# Mutating a nanobody against a cyanobacterial nuclease

The target was a protein listed as a nuclease from Cyanophyceae, possibly a single domain of it. All structures and binding outcomes described here were computed rather than measured.

Target sequence: MRMNPQSADLLTQLQAATAGLLWLSEMDAPFQVKHWSYPADTPLTTEALLQLTKQPPNALVKALAVDDFFAGATEDQDWFGEEEKAIAARYRELVALLKQHLSDLTVYQVGEVTLDIYVVGRTPEGELVGLATQASET

Starting nanobody: QVQLQESGGGLVQAGGSLRLSCAVSGISLGRGILYWYRQAPGKQRELVAIIGVKGETEYADSAKGRFTISRDNTKNTVYLQMDNLKPEDTAVYYCNAKRFFRDYWGQGTQVTVSS

Predicted structure:
């Protein structure tokens, strides 16, 4: 079904906020902006998440608060130069944008060594919107 | 998991040379800033040398002209060549890799310079 205009504006803002931004782990991965088709008044279960993301139904799923997932990326460290400070500022703006437009924000990590990561929230209209990225943590 | 393993330390007479190596696994060095630090007994850990992503180097005043940091991204290894060693260079030397908010340390290797 067609997305309402306010959600389309949010997707555009999220695309701009994540352009060129990489989630850094033992691999580097870009963010992809996502909209998932799911009933507005139905709580998102692990089983539904795995189906929506086309993951194996028996995949391990770990849920995190959005602030916990991004905590390292949003704080300046003593060793940061100007490039790192600018990246941290982009992450602070991204988290603020997510919180401004989405409720029930949750980060789902799917897998064990290679993680597919989904930041998922709901628009005021009940649509599921968020981000996908990857990490590797051997 | 990310691991940093130093080697090449030992006992050397003043005026001698040592080459320290730090083998890095679990991340690619090509995107990290790499550091050597040292800590003598009873002293604070101090920076010795930095090598940046593009190969740019910086040295502590105590190391300038005597020490050379280098990296081999194909072997995922960073080196510290130490020439004209002095007793005051005696310390545990640590390899450190930083990528954005990620901060990884090795266990250290002992360097002892006798007079």
């Amino acid at each position: 079904m067609r997305m309402n205009p306010q959600s389309a504006d949010l997707l555009t803002q999220l695309q701009a906020a994540t352009a060129g931004l990489l989630w850094l782990s033992e691999m580097d991965a870009p963010f992809q902006v996502k909209h998932w088709s799911y009933p507005a008044d139905t709580p998102l279960t692990t089983e539904a998440l795995l189906q929506l993301t086309k993951q194996p139904p028996n995949a391990l799923v770990k849920a995190l608060a959005v602030d916990d997932f991004f905590a390292g990326a949003t704080e300046d460290q003593d060793w940061f130069g100007e490039e790192e400070k600018a990246i941290a500022a982009r992450y602070r703006e991204l988290v603020a944008l997510l919180k401004q437009h989405l409720s029930d924000l949750t980060v789902y990590q799917v897998g064990e060594v290679t993680l597919d990561i989904y930041v998922v929230g709901r628009t005021p209209e009940g649509e599921l919107v968020g981000l996908a990225t990857q990490a590797s943590e051997t | 998991q990310v691991q940093l393993q130093e080697s090449g330390g030992g006992l050397v007479q003043a005026g001698g040379s040592l080459r320290l190596s730090c083998a890095v696994s679990g991340i690619s060095l090509g995107r990290g800033i790499l550091y050597w630090y040292r800590q003598a007994p009873g002293k604070q850990r101090e920076l010795v040398a930095i090598i940046g992503v593009k190969g740019e180097t910086e040295y502590a005043d105590s190391a300038k002209g005597r020490f050379t940091i280098s990296r081999d991204n194909t072997k995922n290894t960073v080196y510290l060549q130490m020439d004209n060693l002095k007793p005051e260079d005696t310390a545990v030397y640590y390899c450190n890799a930083k990528r954005f908010f990620r901060d990884y340390w090795g266990q250290g290797t002992q360097v002892t310079v006798s007079s």

Residues are numbered sequentially along each chain, without an antibody numbering scheme. The target site comprised a loop running from Leu22 to Asp28, another bearing Trp79 and Phe80, and neighbouring helices. The nanobody began by addressing it mainly through CDR3, its third binding loop.

1. The first mutant changed valine 53 to lysine in CDR2 and arginine 102 to leucine in CDR3. Predicted binding was stronger. Val53 had made no lasting contact, whereas lysine formed salt bridges with the target's Glu83 and Glu84. Leu102 traded arginine's hydrogen bond to the backbone of target Leu24 for packing against Leu24 and Ser25. Either change could have helped, and both were kept.

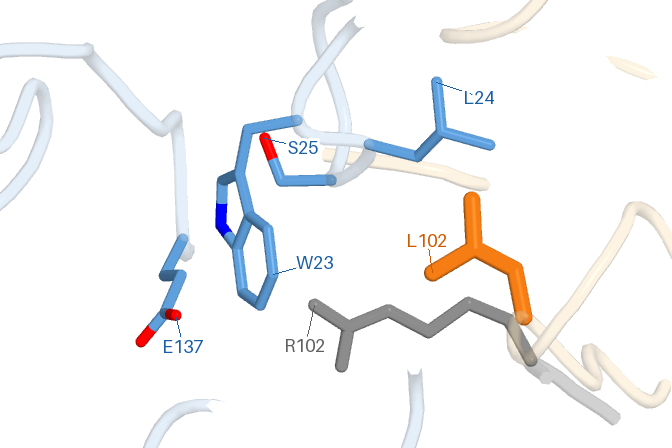
Arginine 102 to leucine, with the old side chain gray, the new one orange and target Trp23, Leu24, Ser25 and Glu137 blue. Each close-up shows one of several predicted models, with close polar atoms joined by dashes; the text counts only contacts that most of the models share.

2. Changing phenylalanine 100 to leucine and phenylalanine 101 to serine made predicted binding much weaker than in the best design so far. Phe100 had lain among target residues including Phe80, Ile87 and Tyr91, and Phe101 against Trp23, Leu24, Gly72 and Ala73. Without these CDR3 rings, the mutant could not be placed reliably on the target.

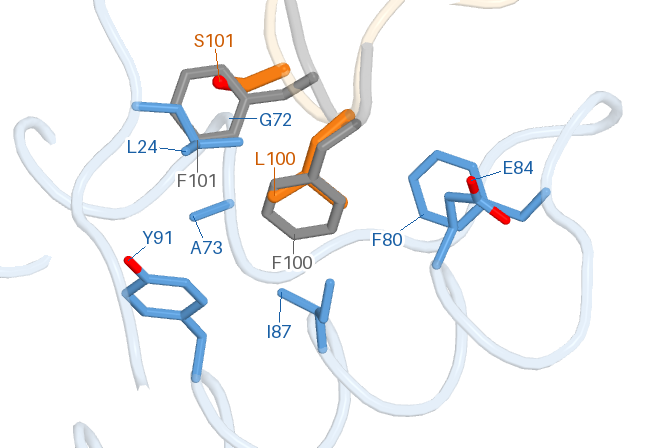
Phenylalanine 100 to leucine and phenylalanine 101 to serine, with target Leu24, Ala73, Phe80, Ile87 and Tyr91.

3. With leucine 102 mutated to isoleucine, predicted affinity decreased. Both isomers touched the target's Leu24 and Ser25, so the contacts did not explain the loss. Branching closer to the backbone may have fitted less well.

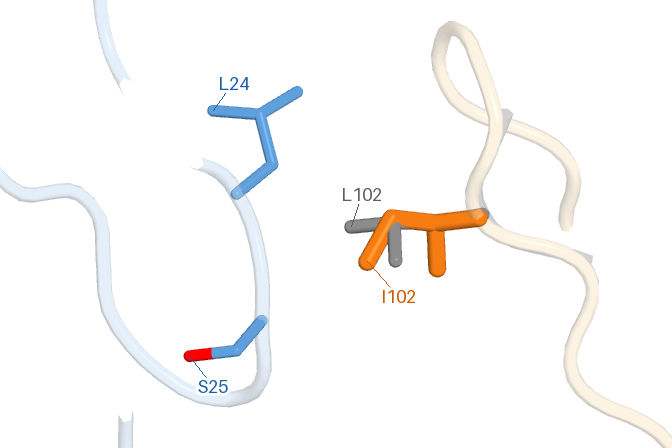
Leucine 102 to isoleucine, beside target Leu24 and Ser25.

4. Mutating phenylalanine 101 to lysine and aspartate 103 to leucine decreased predicted affinity sharply. No dependable binding mode emerged. Placing a charge in the largely nonpolar site of Phe101 was a plausible cause, although Asp103 had also rested against the target's Trp79.

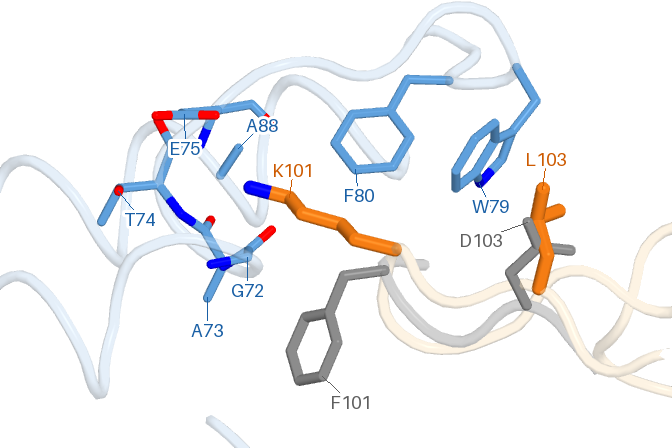
Phenylalanine 101 to lysine and aspartate 103 to leucine, laid onto the earlier design's pose near target Gly72, Ala73 and Trp79.

5. Phenylalanine 100 to glutamine gave stronger predicted binding and was carried forward. The ring's contacts with target Ala73, Phe80, Ala88 and Tyr91 disappeared, as did a backbone hydrogen bond to Trp79. Glutamine still touched Leu24, Glu84 and Ile87 and hydrogen-bonded to the Glu84 backbone, while the nanobody's Ile33 gained contact with Trp79. A well-placed amide apparently offered more than broad packing.

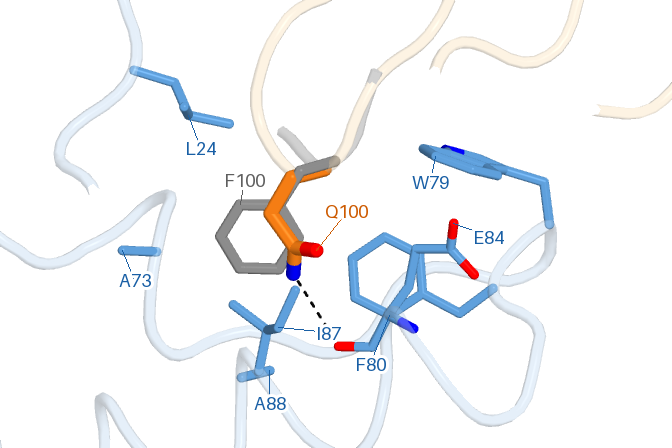
Phenylalanine 100 to glutamine, with target Leu24, Trp79, Phe80, Glu84 and Ile87.

6. Predicted affinity increased when glycine 32 was changed to phenylalanine in CDR1, and this mutant became the best design so far. Neither residue made sustained contact with the target. Replacing flexible glycine may have steadied the loop, but the contacts gave no explanation.

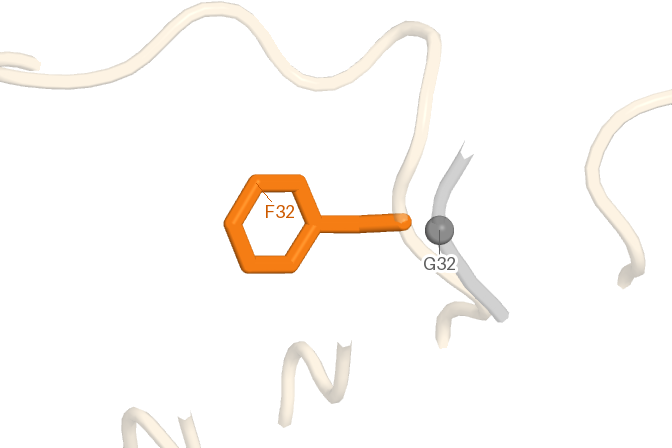
Glycine 32 to phenylalanine, with no target residue close enough to draw.

7. Isoleucine 27 to leucine, paired with leucine 102 to arginine, made predicted binding weaker. Position 27, in CDR1, had no persistent contact before or after. Arg102 remained against the target's Leu24 and Ser25 and added a salt bridge to Glu137, so an extra charge pair did not guarantee improvement.

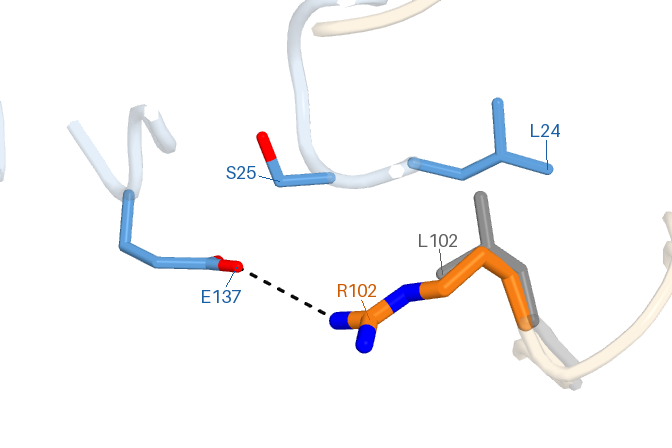
Leucine 102 to arginine, with target Leu24, Ser25 and Glu137.

8. Lysine 53 to histidine left predicted affinity about the same. The salt bridge to target Glu83 gave way to a glancing contact, suggesting that this exposed charge pair contributed little. Lysine was retained.

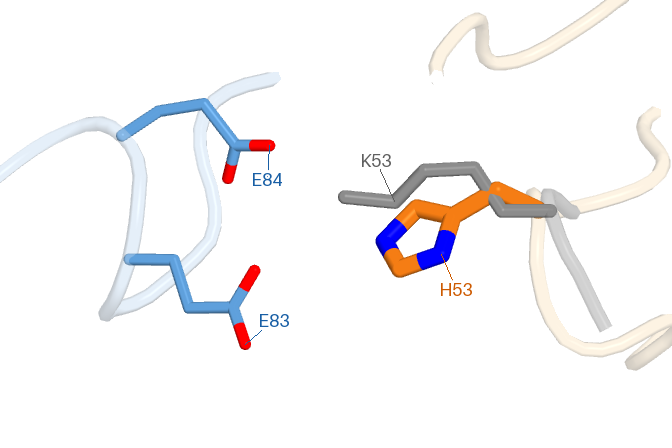
Lysine 53 to histidine, near target Glu83 and Glu84.

9. For arginine 99 to histidine with leucine 102 to isoleucine, predicted binding was far weaker. Arg99, in CDR3, had lain against target Leu24 and formed a salt bridge with Asp28, whereas histidine only grazed Leu24 and Trp79. Ile102 kept the contacts of leucine but had been unfavorable alone, so both mutations probably contributed.

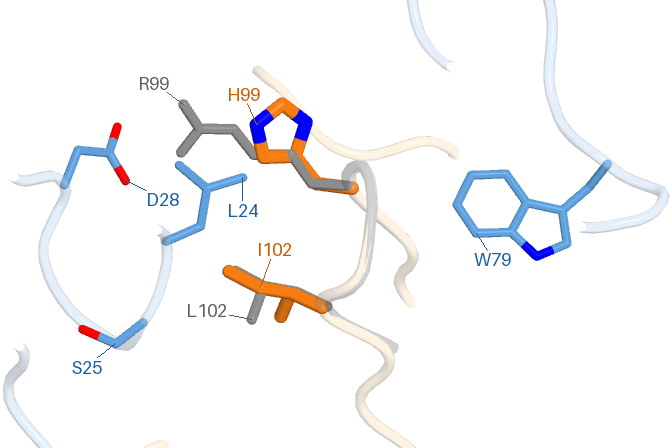
Arginine 99 to histidine and leucine 102 to isoleucine, with target Leu24, Ser25, Asp28 and Trp79.

10. Lysine 53 to tyrosine and arginine 99 to leucine together caused a large decrease in predicted affinity. Tyr53 lost touch with the target, and Leu99 met Leu24 but could not pair with Asp28. The nanobody's Gln100 also lost its hold on target Glu84. Since position 53 had tolerated histidine, losing Arg99 was the likelier cause.

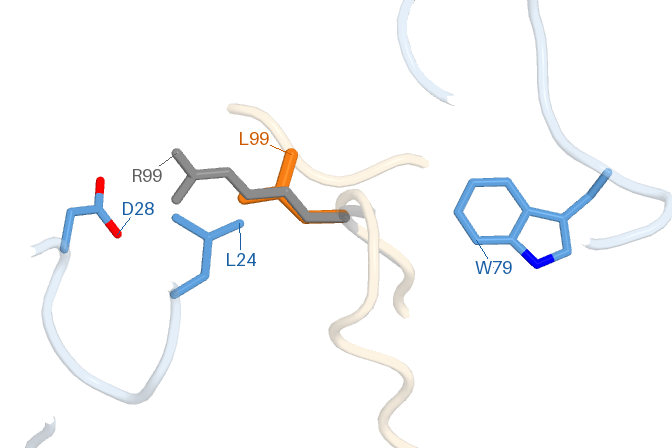
Arginine 99 to leucine, with target Leu24, Asp28 and Trp79.

11. When phenylalanine 101 was mutated to isoleucine, predicted binding became much weaker. Isoleucine reached the target's Gly72 and Ala73 but no longer Trp23, Leu24 or Tyr91, and a new contact between the nanobody's Gln100 and target Phe80 did not compensate. Hydrophobicity alone seemed insufficient without a broad ring to span the site.

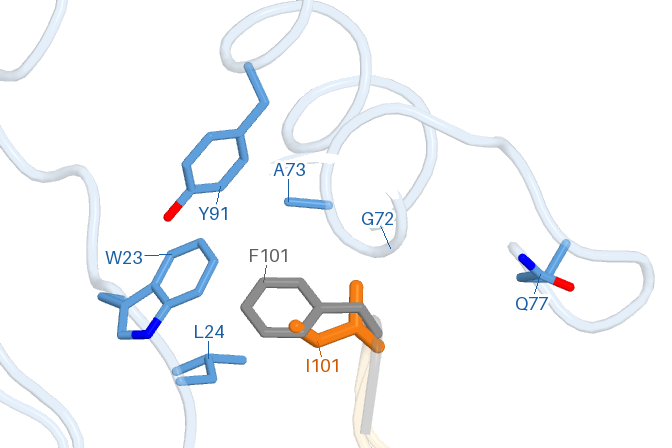
Phenylalanine 101 to isoleucine, among target Trp23, Leu24, Gly72, Ala73 and Tyr91.

12. Tyrosine 35 to phenylalanine in CDR1, together with phenylalanine 101 to tryptophan, increased predicted affinity. Phe35 settled against the target's Trp79, which tyrosine had only brushed. Trp101 preserved the contacts of phenylalanine and added a hydrogen bond to the Leu24 backbone, as its ring NH allows. Their separate contributions were unknown, and both were carried forward.

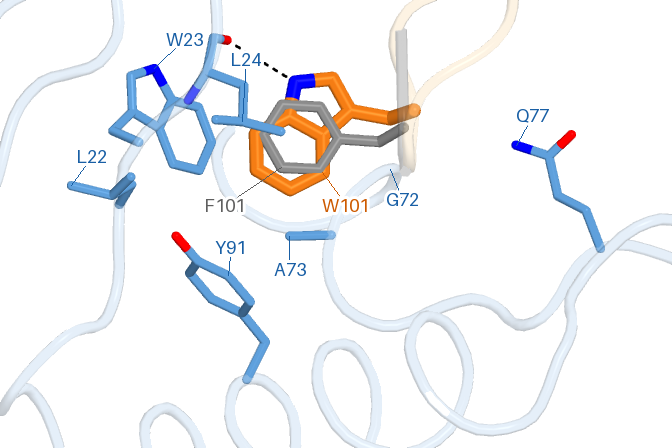
Phenylalanine 101 to tryptophan, among target Trp23, Leu24, Gly72, Ala73 and Tyr91.

13. Changing glycine 26 to tyrosine in CDR1 made little difference to predicted binding. Both residues made only marginal contact with the target's Glu26, so the added ring apparently found nothing to grip. Glycine stayed.

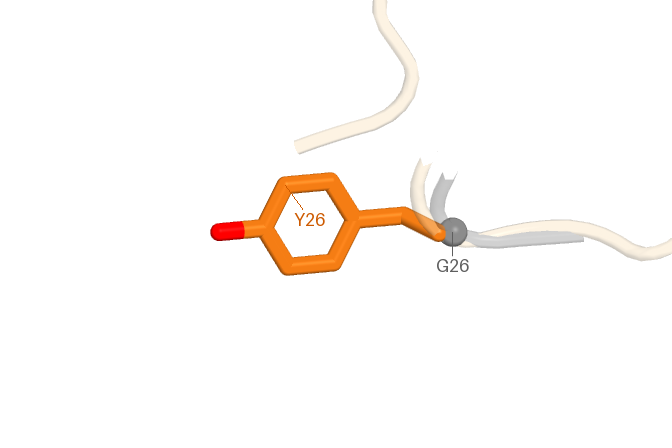
Glycine 26 to tyrosine, with no target residue near enough to show.

14. Predicted affinity decreased greatly with lysine 98 to isoleucine and arginine 99 to lysine. Ile98 still touched target Trp79, and Lys99 kept both the Leu24 contact and the Asp28 salt bridge, but the nanobody's Phe35 lost contact with Trp79. Subtle changes in fit may have mattered, though neither mutation could be singled out.

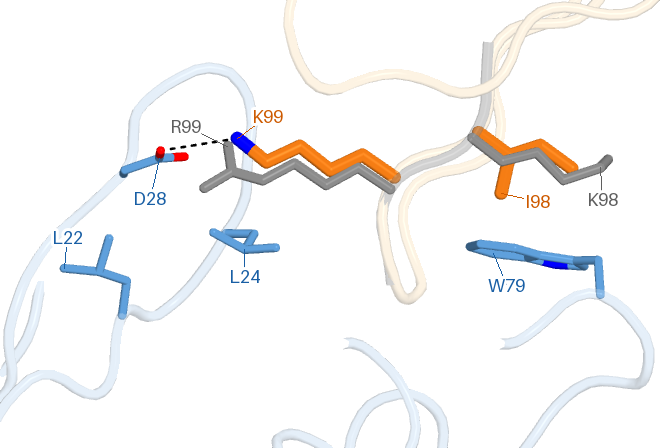
Lysine 98 to isoleucine and arginine 99 to lysine, with target Leu24, Asp28 and Trp79.

15. Lysine 53 to histidine, tested on the current best design, left predicted binding essentially unchanged. A hydrogen bond to target Glu83 replaced the salt bridges to Glu83 and Glu84, again suggesting that a full positive charge was dispensable. Lysine remained.

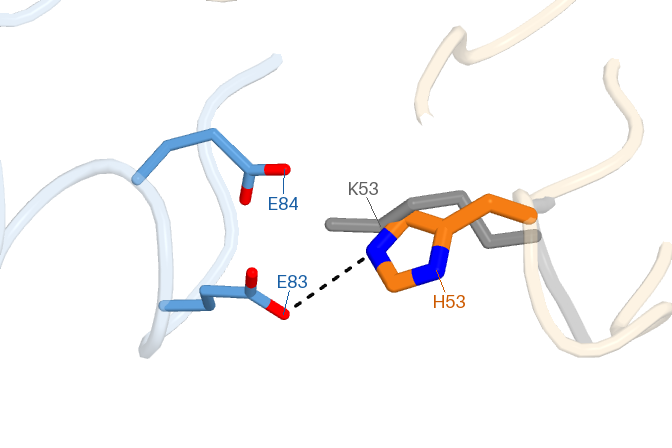
Lysine 53 to histidine, beside target Glu83 and Glu84.

16. Lysine 98 to phenylalanine produced far weaker predicted binding. The ring kept contact with target Trp79 and also reached Gln77, so lost contacts were not the explanation. Lysine's flexible, charged side chain may suit the face of Trp79 better than either hydrophobic replacement tried, perhaps through a cation–π interaction.

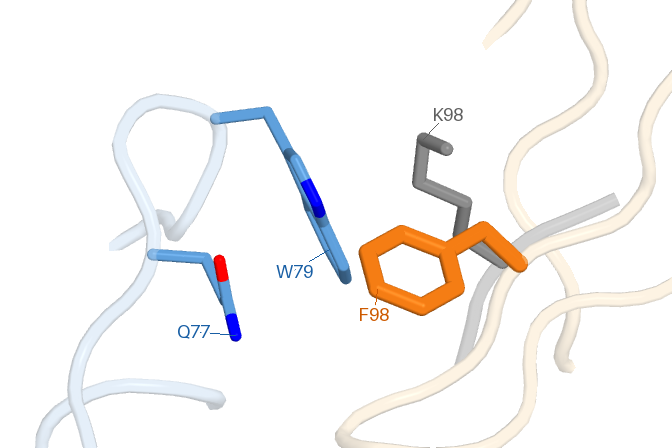
Lysine 98 to phenylalanine, with target Gln77 and Trp79.

The best design overall was mutant 12, carrying Phe32, Phe35, Lys53, Gln100, Trp101 and Leu102. Its predicted binding was far stronger than that of the starting nanobody, and its interface was modelled with confidence.

Final nanobody: QVQLQESGGGLVQAGGSLRLSCAVSGISLGRFILFWYRQAPGKQRELVAIIGKKGETEYADSAKGRFTISRDNTKNTVYLQMDNLKPEDTAVYYCNAKRQWLDYWGQGTQVTVSS

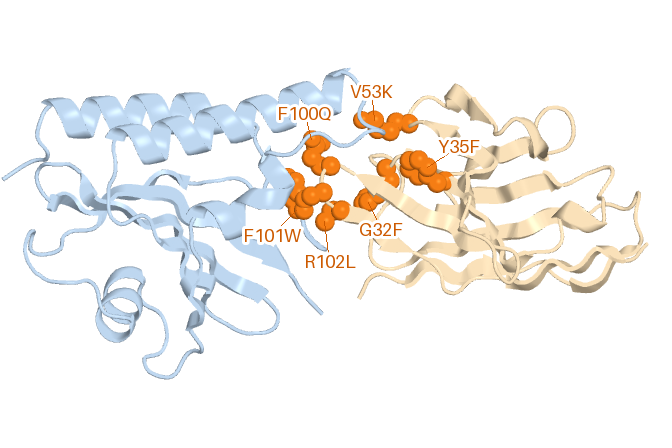
The final complex, with the target pale blue, the nanobody pale orange and side chains that differ from the start as orange spheres.

Against this target, the predictions favored an interface carried by nanobody positions 98 to 102. They preferred lysine at 98 against target Trp79, arginine at 99 paired with Asp28, and glutamine at 100 bonded to the Glu84 backbone. Position 101 called for a large aromatic ring spanning Trp23, Leu24, Gly72, Ala73 and Tyr91, and position 102 for leucine against Leu24 and Ser25. Outside CDR3, the favored design had phenylalanine at 32, away from the target, and at 35, against Trp79, while lysine or histidine served at 53 near Glu83. The predictions argued against nonaromatic residues at 101, hydrophobic ones at 98 and isoleucine at 102. They also discouraged replacing Arg99, although it was only ever changed alongside another residue.